Side-chain changes in a minibinder against a tRNA-binding domain-containing protein

The starting design was a helical minibinder of 70 residues, modelled against a tRNA-binding domain-containing protein. All structures and outcomes described here were computed rather than measured.

Target sequence: MKEQIDYSDFDKIDMRIGRVVRVEDFVEAIKPAYKVWVDLGPEIGVKQSSAQILKHQSKEDLLNKLVVCVVNFPPKQIGPFRSEVLIIGAHDGTEDPGNWIVIRPIKEVPLGGIIK

Starting binder: SNMSREEKRKVLIALLKKYAEKAGNKDYDVEKAAEILLEEAKEAATKQEVIDVLKENYGDDIDPKYKSNW

Predicted starting complex, target first:
């Protein structure tokens, strides 16, 4: 178990609801991944992400679905691609490539919705 | 010492093959990735500088101490 934190540590993480609007193969990535574009609402707009999620989710599974993003990390360069947000996923417990499962809200919510 | 383009390419191909194998990515196009990285490494003069360019572009993928889900 990780070290205990205060609520103020958790509150530093800016998590938002976004909708997947585009998914492509990311052949340039060393670790198997998709390129994913997420509409995070009118304040934030569309952001791009590299996500290691191929094992359990097809492009069709992801398109138009709500996902959870961390939006306040520094962007990360992955080959020719600048990943701007982190799509939150759950590990499947294996060593397989692309083994993360996206976390989604149970119900529809507005884009750019804050998560606490 | 200054490395030639071909010396840089050999270093990049060897490292990219190693890390693609470690990542389980059997279909990774090592030659294409090396060509892209050679452009980024055109000012690199030493092997370490070439490695540093690769680290800048693939950080967690080439250092076993670094872990990322993105």

Binder residues A23, N25, Y28, Y58 and D61 gathered around the target loop running from E28 to P32. The binder's third helix also met target G79, while its tail laid N69 against target W100 and W70 among target F73, K76, S83 and L86.

The first variant carried A20E, in the first helix, where alanine only grazed target I30. The predicted interaction suffered, and the starting design remained the current lead. The glutamate could not be placed reliably, so no contacts explained the decline, though a charge beside a nonpolar side chain may have been costly.

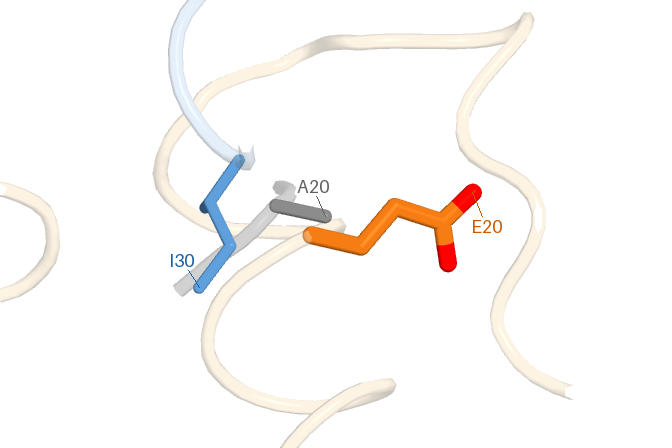
A20E is shown near target I30, with the old side chain gray, the new one orange and target residues blue. Only one of the repeated predictions is pictured each time, with dashes for its possible hydrogen bonds; the description keeps to bonds found in a majority of the models.

The change Y28I replaced a loop tyrosine that lay against target E28, A29 and I30 and hydrogen-bonded to the E28 backbone. The outcome was a large improvement in predicted binding, making this the current lead. Isoleucine gave up the hydrogen bond but kept the packing. Binder D29 gained a backbone hydrogen bond with target V27, and binder K32 met target E28, suggesting that a smaller side chain let this stretch settle closer.

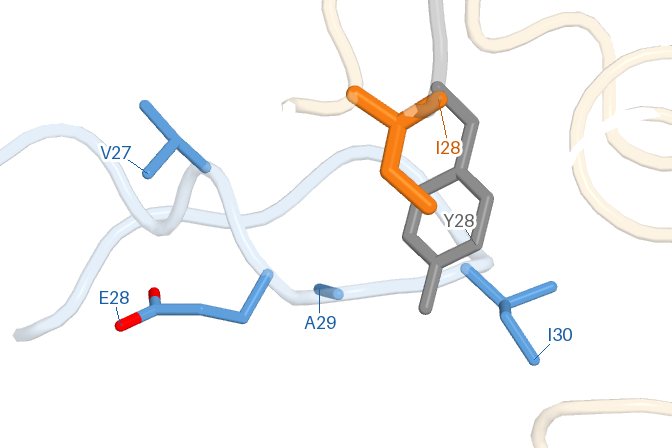
Y28I is shown with target V27, E28, A29 and I30.

N57W and I62L came together. N57, in the third helix, shared a backbone hydrogen bond with target G79, and loop residue I62 brushed target I30. Relative to the current lead, the pair hardly altered the modelled association and was set aside. Tryptophan kept the bond and covered target Q77, G79 and P80, and leucine rested on I30. Binder L16 lost its contact with I30, however, perhaps offsetting these gains.

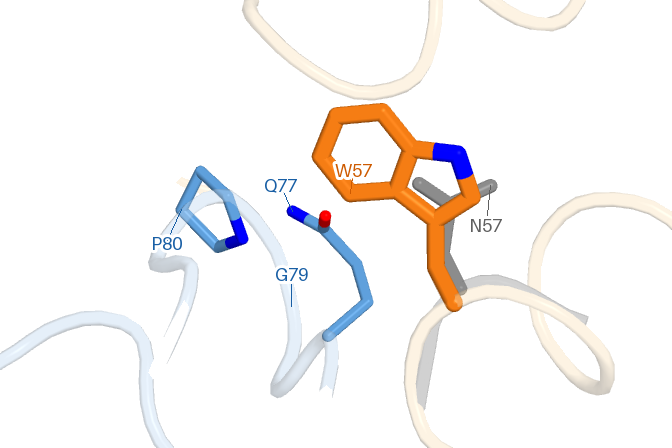
N57W is shown with target Q77, G79 and P80.

I62L was next paired with D61Q, at a loop aspartate that touched target K31 and hydrogen-bonded to the backbone of I30 and K31. Adding the pair was predicted to make binding tighter, and both were kept. Glutamine retained the K31 contacts and reached target I78, while leucine only skimmed I30. A longer, neutral side chain may have suited the nonpolar I78, although neither change was tested alone.

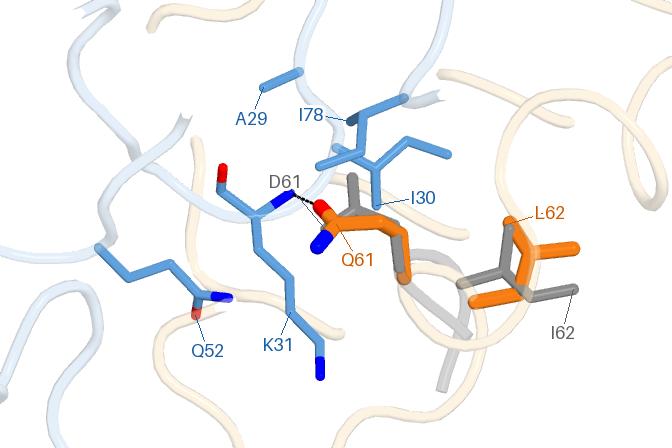
D61Q and I62L are shown with target I30, K31 and I78.

In the second helix, A33G removed a methyl group that rested on target E28. Here the change lowered predicted binding, and alanine stayed. Glycine scarcely reached E28, and its flexibility may also have loosened the helix.

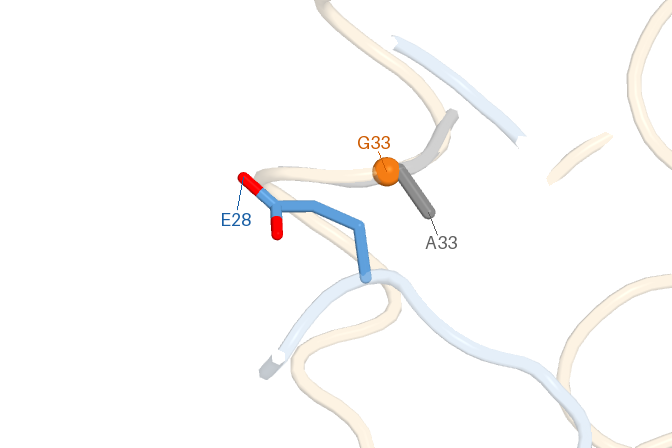
A33G is shown beside target E28.

Another variant combined I36V, at a second-helix contact with target P80, and N69T, where the tail asparagine touched target W100 and hydrogen-bonded to the backbone of Q52 and I87. The computed interaction benefited, and both changes entered the current lead. Valine still met P80. Threonine kept the I87 bond and W100 contact and paired backbone to backbone with Q52, while binder S68 gained a hydrogen bond to W100. A better-seated tail was a plausible cause, though the two contributions could not be separated.

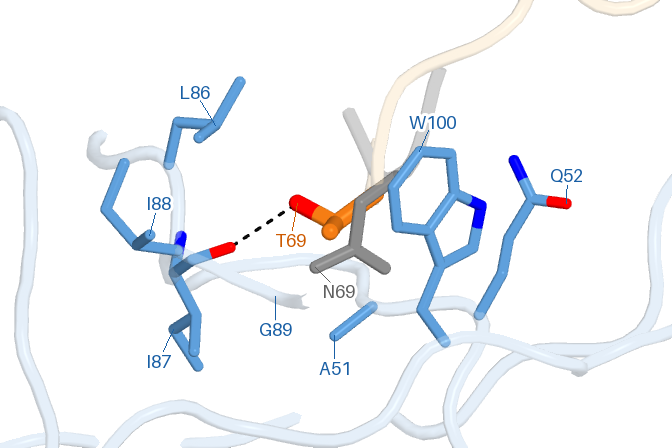
N69T is shown with target Q52, I87, W100 and their neighbours.

The change A23L enlarged a first-helix alanine that sat against target I30 and K31. The outcome was a steep decline in predicted binding, and it was dropped. Leucine touched the same residues, but hydrogen bonds from binder N25 to target I30 and from binder Y66 to target K31 disappeared. The added bulk probably displaced the target loop from these partners.

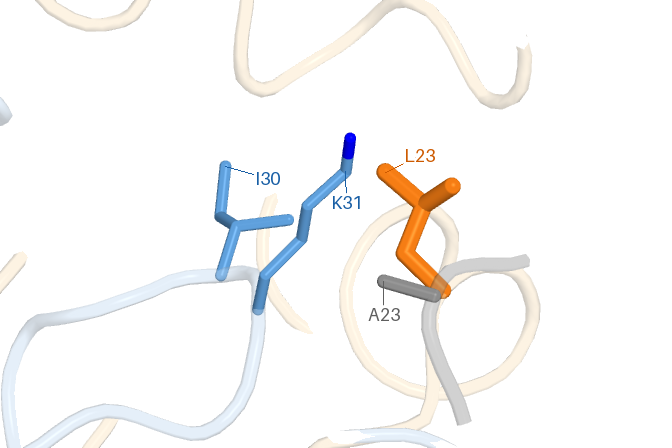
A23L is shown with target I30 and K31.

V36F returned to the second-helix position facing target P80. Relative to the current lead, it strengthened the modelled association and was carried forward. Phenylalanine covered target G79 as well as P80. Glycine and proline offer an exposed backbone and a nonpolar ring, a surface that likely suited a broad aromatic face better than a short valine.

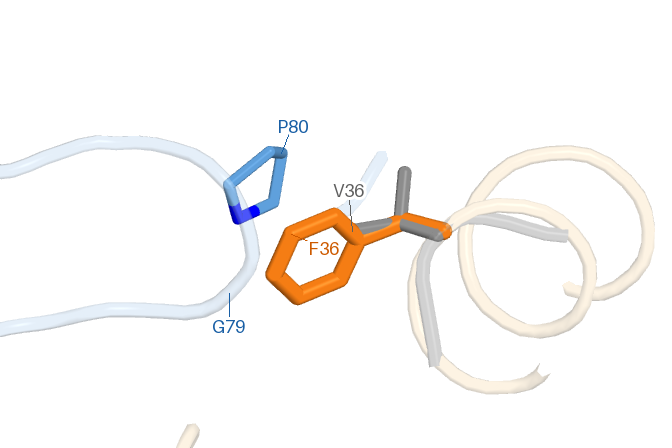
V36F is shown with target G79 and P80.

L16F and D27I altered a first-helix leucine in contact with target I30 and a loop aspartate at the fringe of target V27. Adding them was predicted to make binding much weaker, and neither was kept. The new side chains had no dependable placement, leaving the cause unresolved. Crowding of I30 by phenylalanine was one possibility.

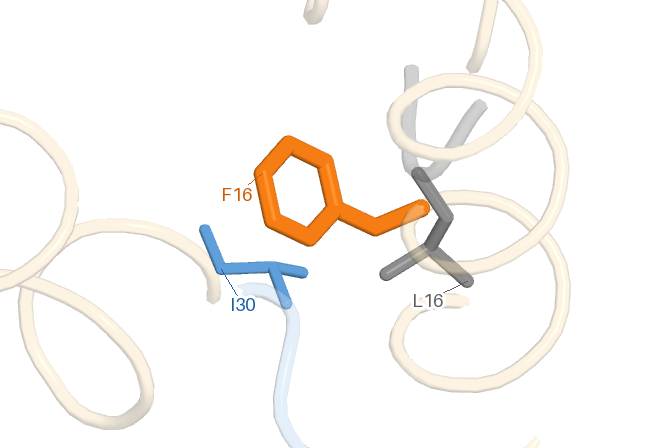
L16F is shown near target I30.

A23Q, at the alanine against target I30 and K31, was combined with Y66D, at a tail tyrosine that hydrogen-bonded to target K76 and, through its backbone, to K31. Here the pair lowered predicted binding and was discarded. Glutamine kept the alanine's contacts, while aspartate exchanged the K76 bond for a salt bridge with K31. Binder S68 and W70 lost hydrogen bonds to the target, suggesting a disturbed tail, for which either change could have been responsible.

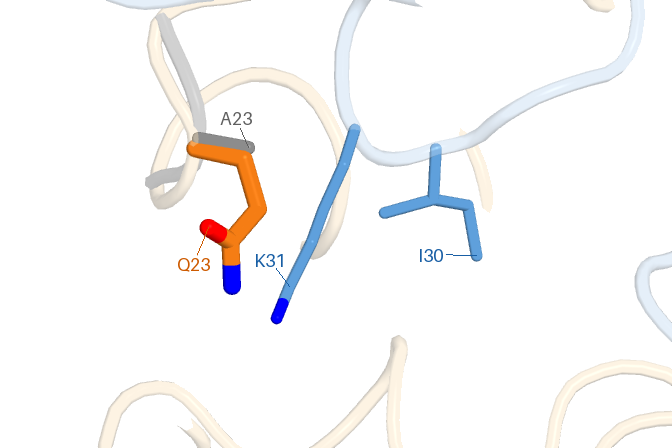
A23Q is shown with target I30 and K31.

D60N neutralized a loop aspartate that formed a salt bridge with target K76, and the accompanying Y66H replaced the tyrosine bonded to target K31 and K76. The computed interaction was essentially unaffected, and the current lead stood. Both links to K76 vanished and histidine only brushed K31, but the backbone of binder N60 bonded to K31, and binder Q61 bonded to the backbone of target I30. The losses and gains may have balanced.

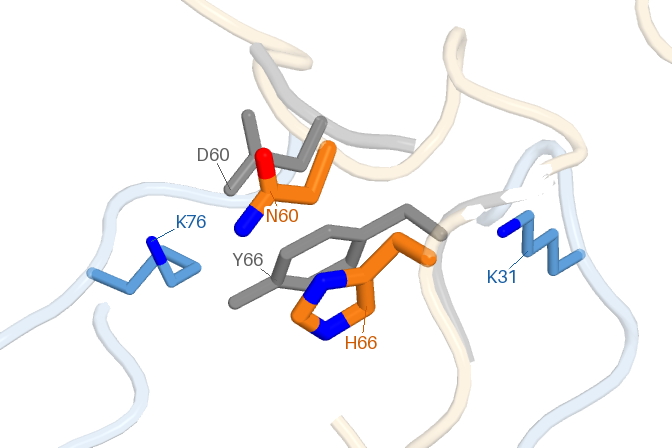
D60N and Y66H are shown with target K31 and K76.

The change N25V replaced a loop asparagine that hydrogen-bonded to the backbone of target A29 and I30 and leaned on P32. The outcome was a large decline in predicted binding, so asparagine was retained. Valine still touched P32, but its side chain could form neither bond, and binder A23 lost contact with target I30 and K31. The amide appeared to hold this part of the interface in register.

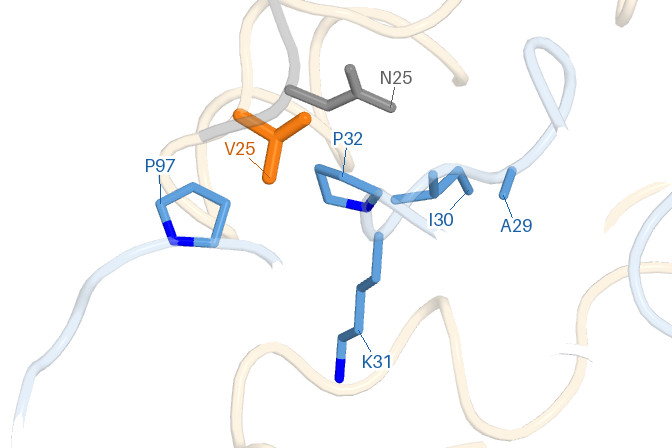
N25V is shown with target A29, I30, K31 and P32.

P64E put an acid in place of a loop proline that made only glancing contact with target K31. Relative to the current lead, it left the modelled association about the same and was not adopted. Glutamate found no lasting partner despite the nearby lysine, probably because it faced solvent.

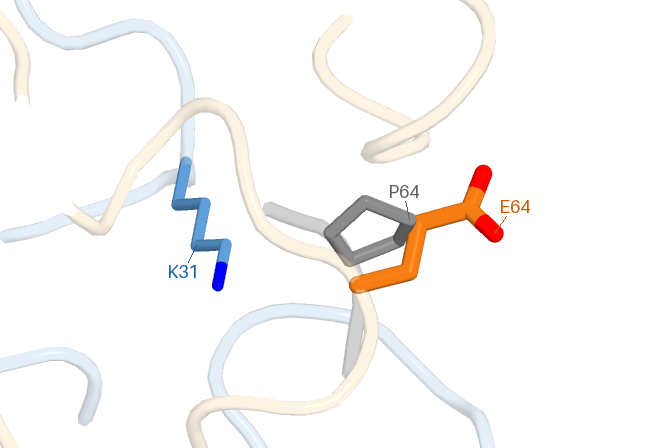
P64E is shown near target K31.

The same proline was changed in P64Q, together with T69L. The tail threonine had bonded to the backbone of target Q52 and I87 and rested against I87 and W100. Adding the pair was expected to make binding weaker, and it was left out. Glutamine made no stable contact. Leucine kept the Q52 bond and touched target L86, I88 and W100, but the I87 bond was lost, along with hydrogen bonds from binder S68 and W70. Nonpolar contact seemed a poor substitute for these bonds, although a cost from losing proline could not be excluded.

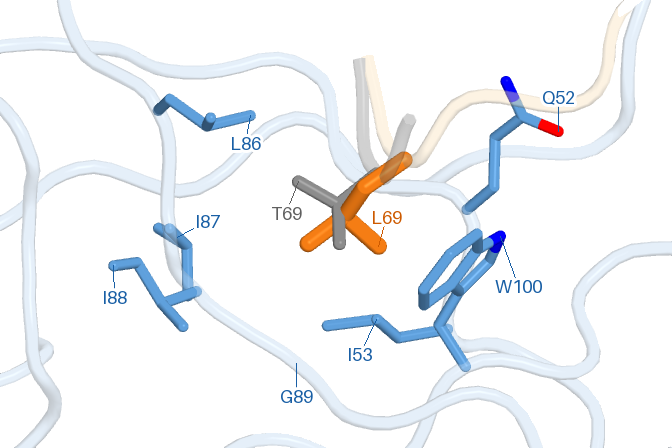
T69L is shown with target Q52, L86, I87, I88 and W100.

In the third helix, Y58L replaced a tyrosine that spanned target I30 and G79 and hydrogen-bonded to the backbone of target E28. Here the change lowered predicted binding sharply, and tyrosine stayed. Leucine reached only I30, and binder L16 lost its contact there. The ring and hydroxyl were probably needed to engage both target loops at once.

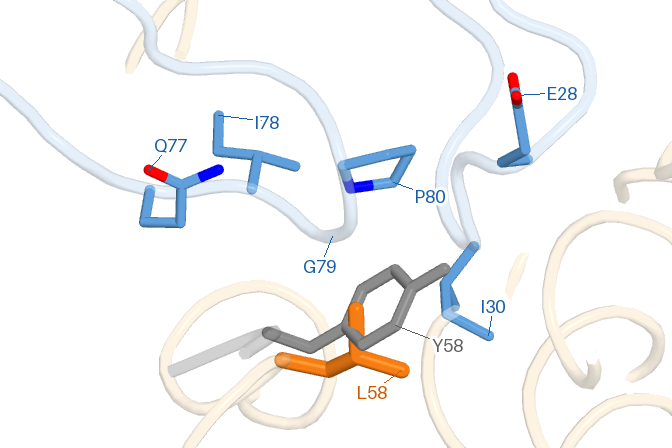
Y58L is shown with target E28, I30, G79 and nearby residues.

I28M exchanged the loop isoleucine lying against target E28, A29 and I30 for an unbranched side chain. The predicted interaction was little affected, and isoleucine remained. Methionine met the same residues, suggesting that moderate size and nonpolar character mattered more than exact shape.

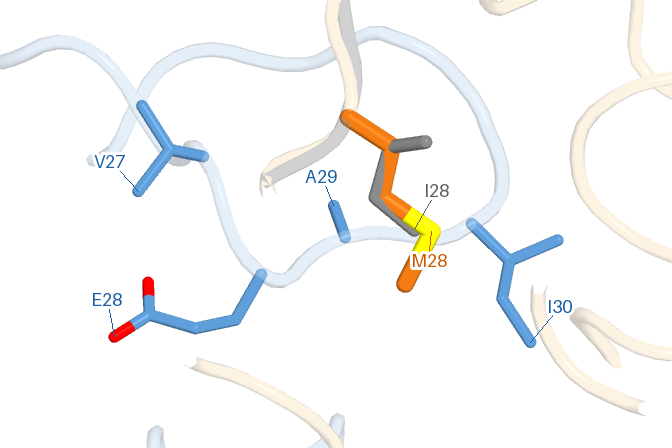
I28M is shown with target V27, E28, A29 and I30.

The best design overall was the V36F variant, which differed from the start by Y28I, I36F, D61Q, I62L and N69T. Its predicted binding was far better than that of the starting design, and its interface was modelled with confidence.

Final binder: SNMSREEKRKVLIALLKKYAEKAGNKDIDVEKAAEFLLEEAKEAATKQEVIDVLKENYGDQLDPKYKSTW

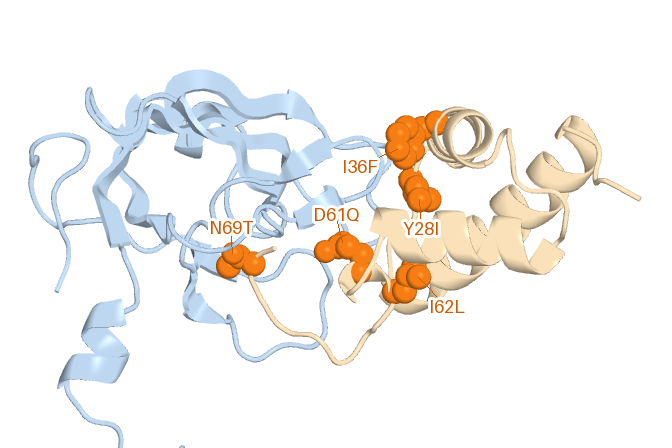
The whole final complex is shown with the target pale blue, the binder pale orange and the side chains that differ from the start as orange spheres.

Taken together, the predictions favored a binder that enclosed target I30 while hydrogen-bonding to the backbone around it. On the binder, this called for a small alanine at 23, asparagine at 25, a medium nonpolar residue such as isoleucine or methionine at 28, alanine at 33 and tyrosine at 58. Phenylalanine at 36 suited target G79 and P80. Binder Q61 with L62 was favored as a pair, and T69, also introduced with a second change, sat in a hydrogen-bonded tail ending in W70. Positions 57 and 64, and 60 and 66 together, tolerated some substitution without gain.

The predictions argued against bulk at binder position 23, glutamate at 20, glycine at 33 and the L16F and D27I pair. They also disfavored purely nonpolar replacements for side chains that bonded to the target backbone at 25 and 58, and less certainly at 69.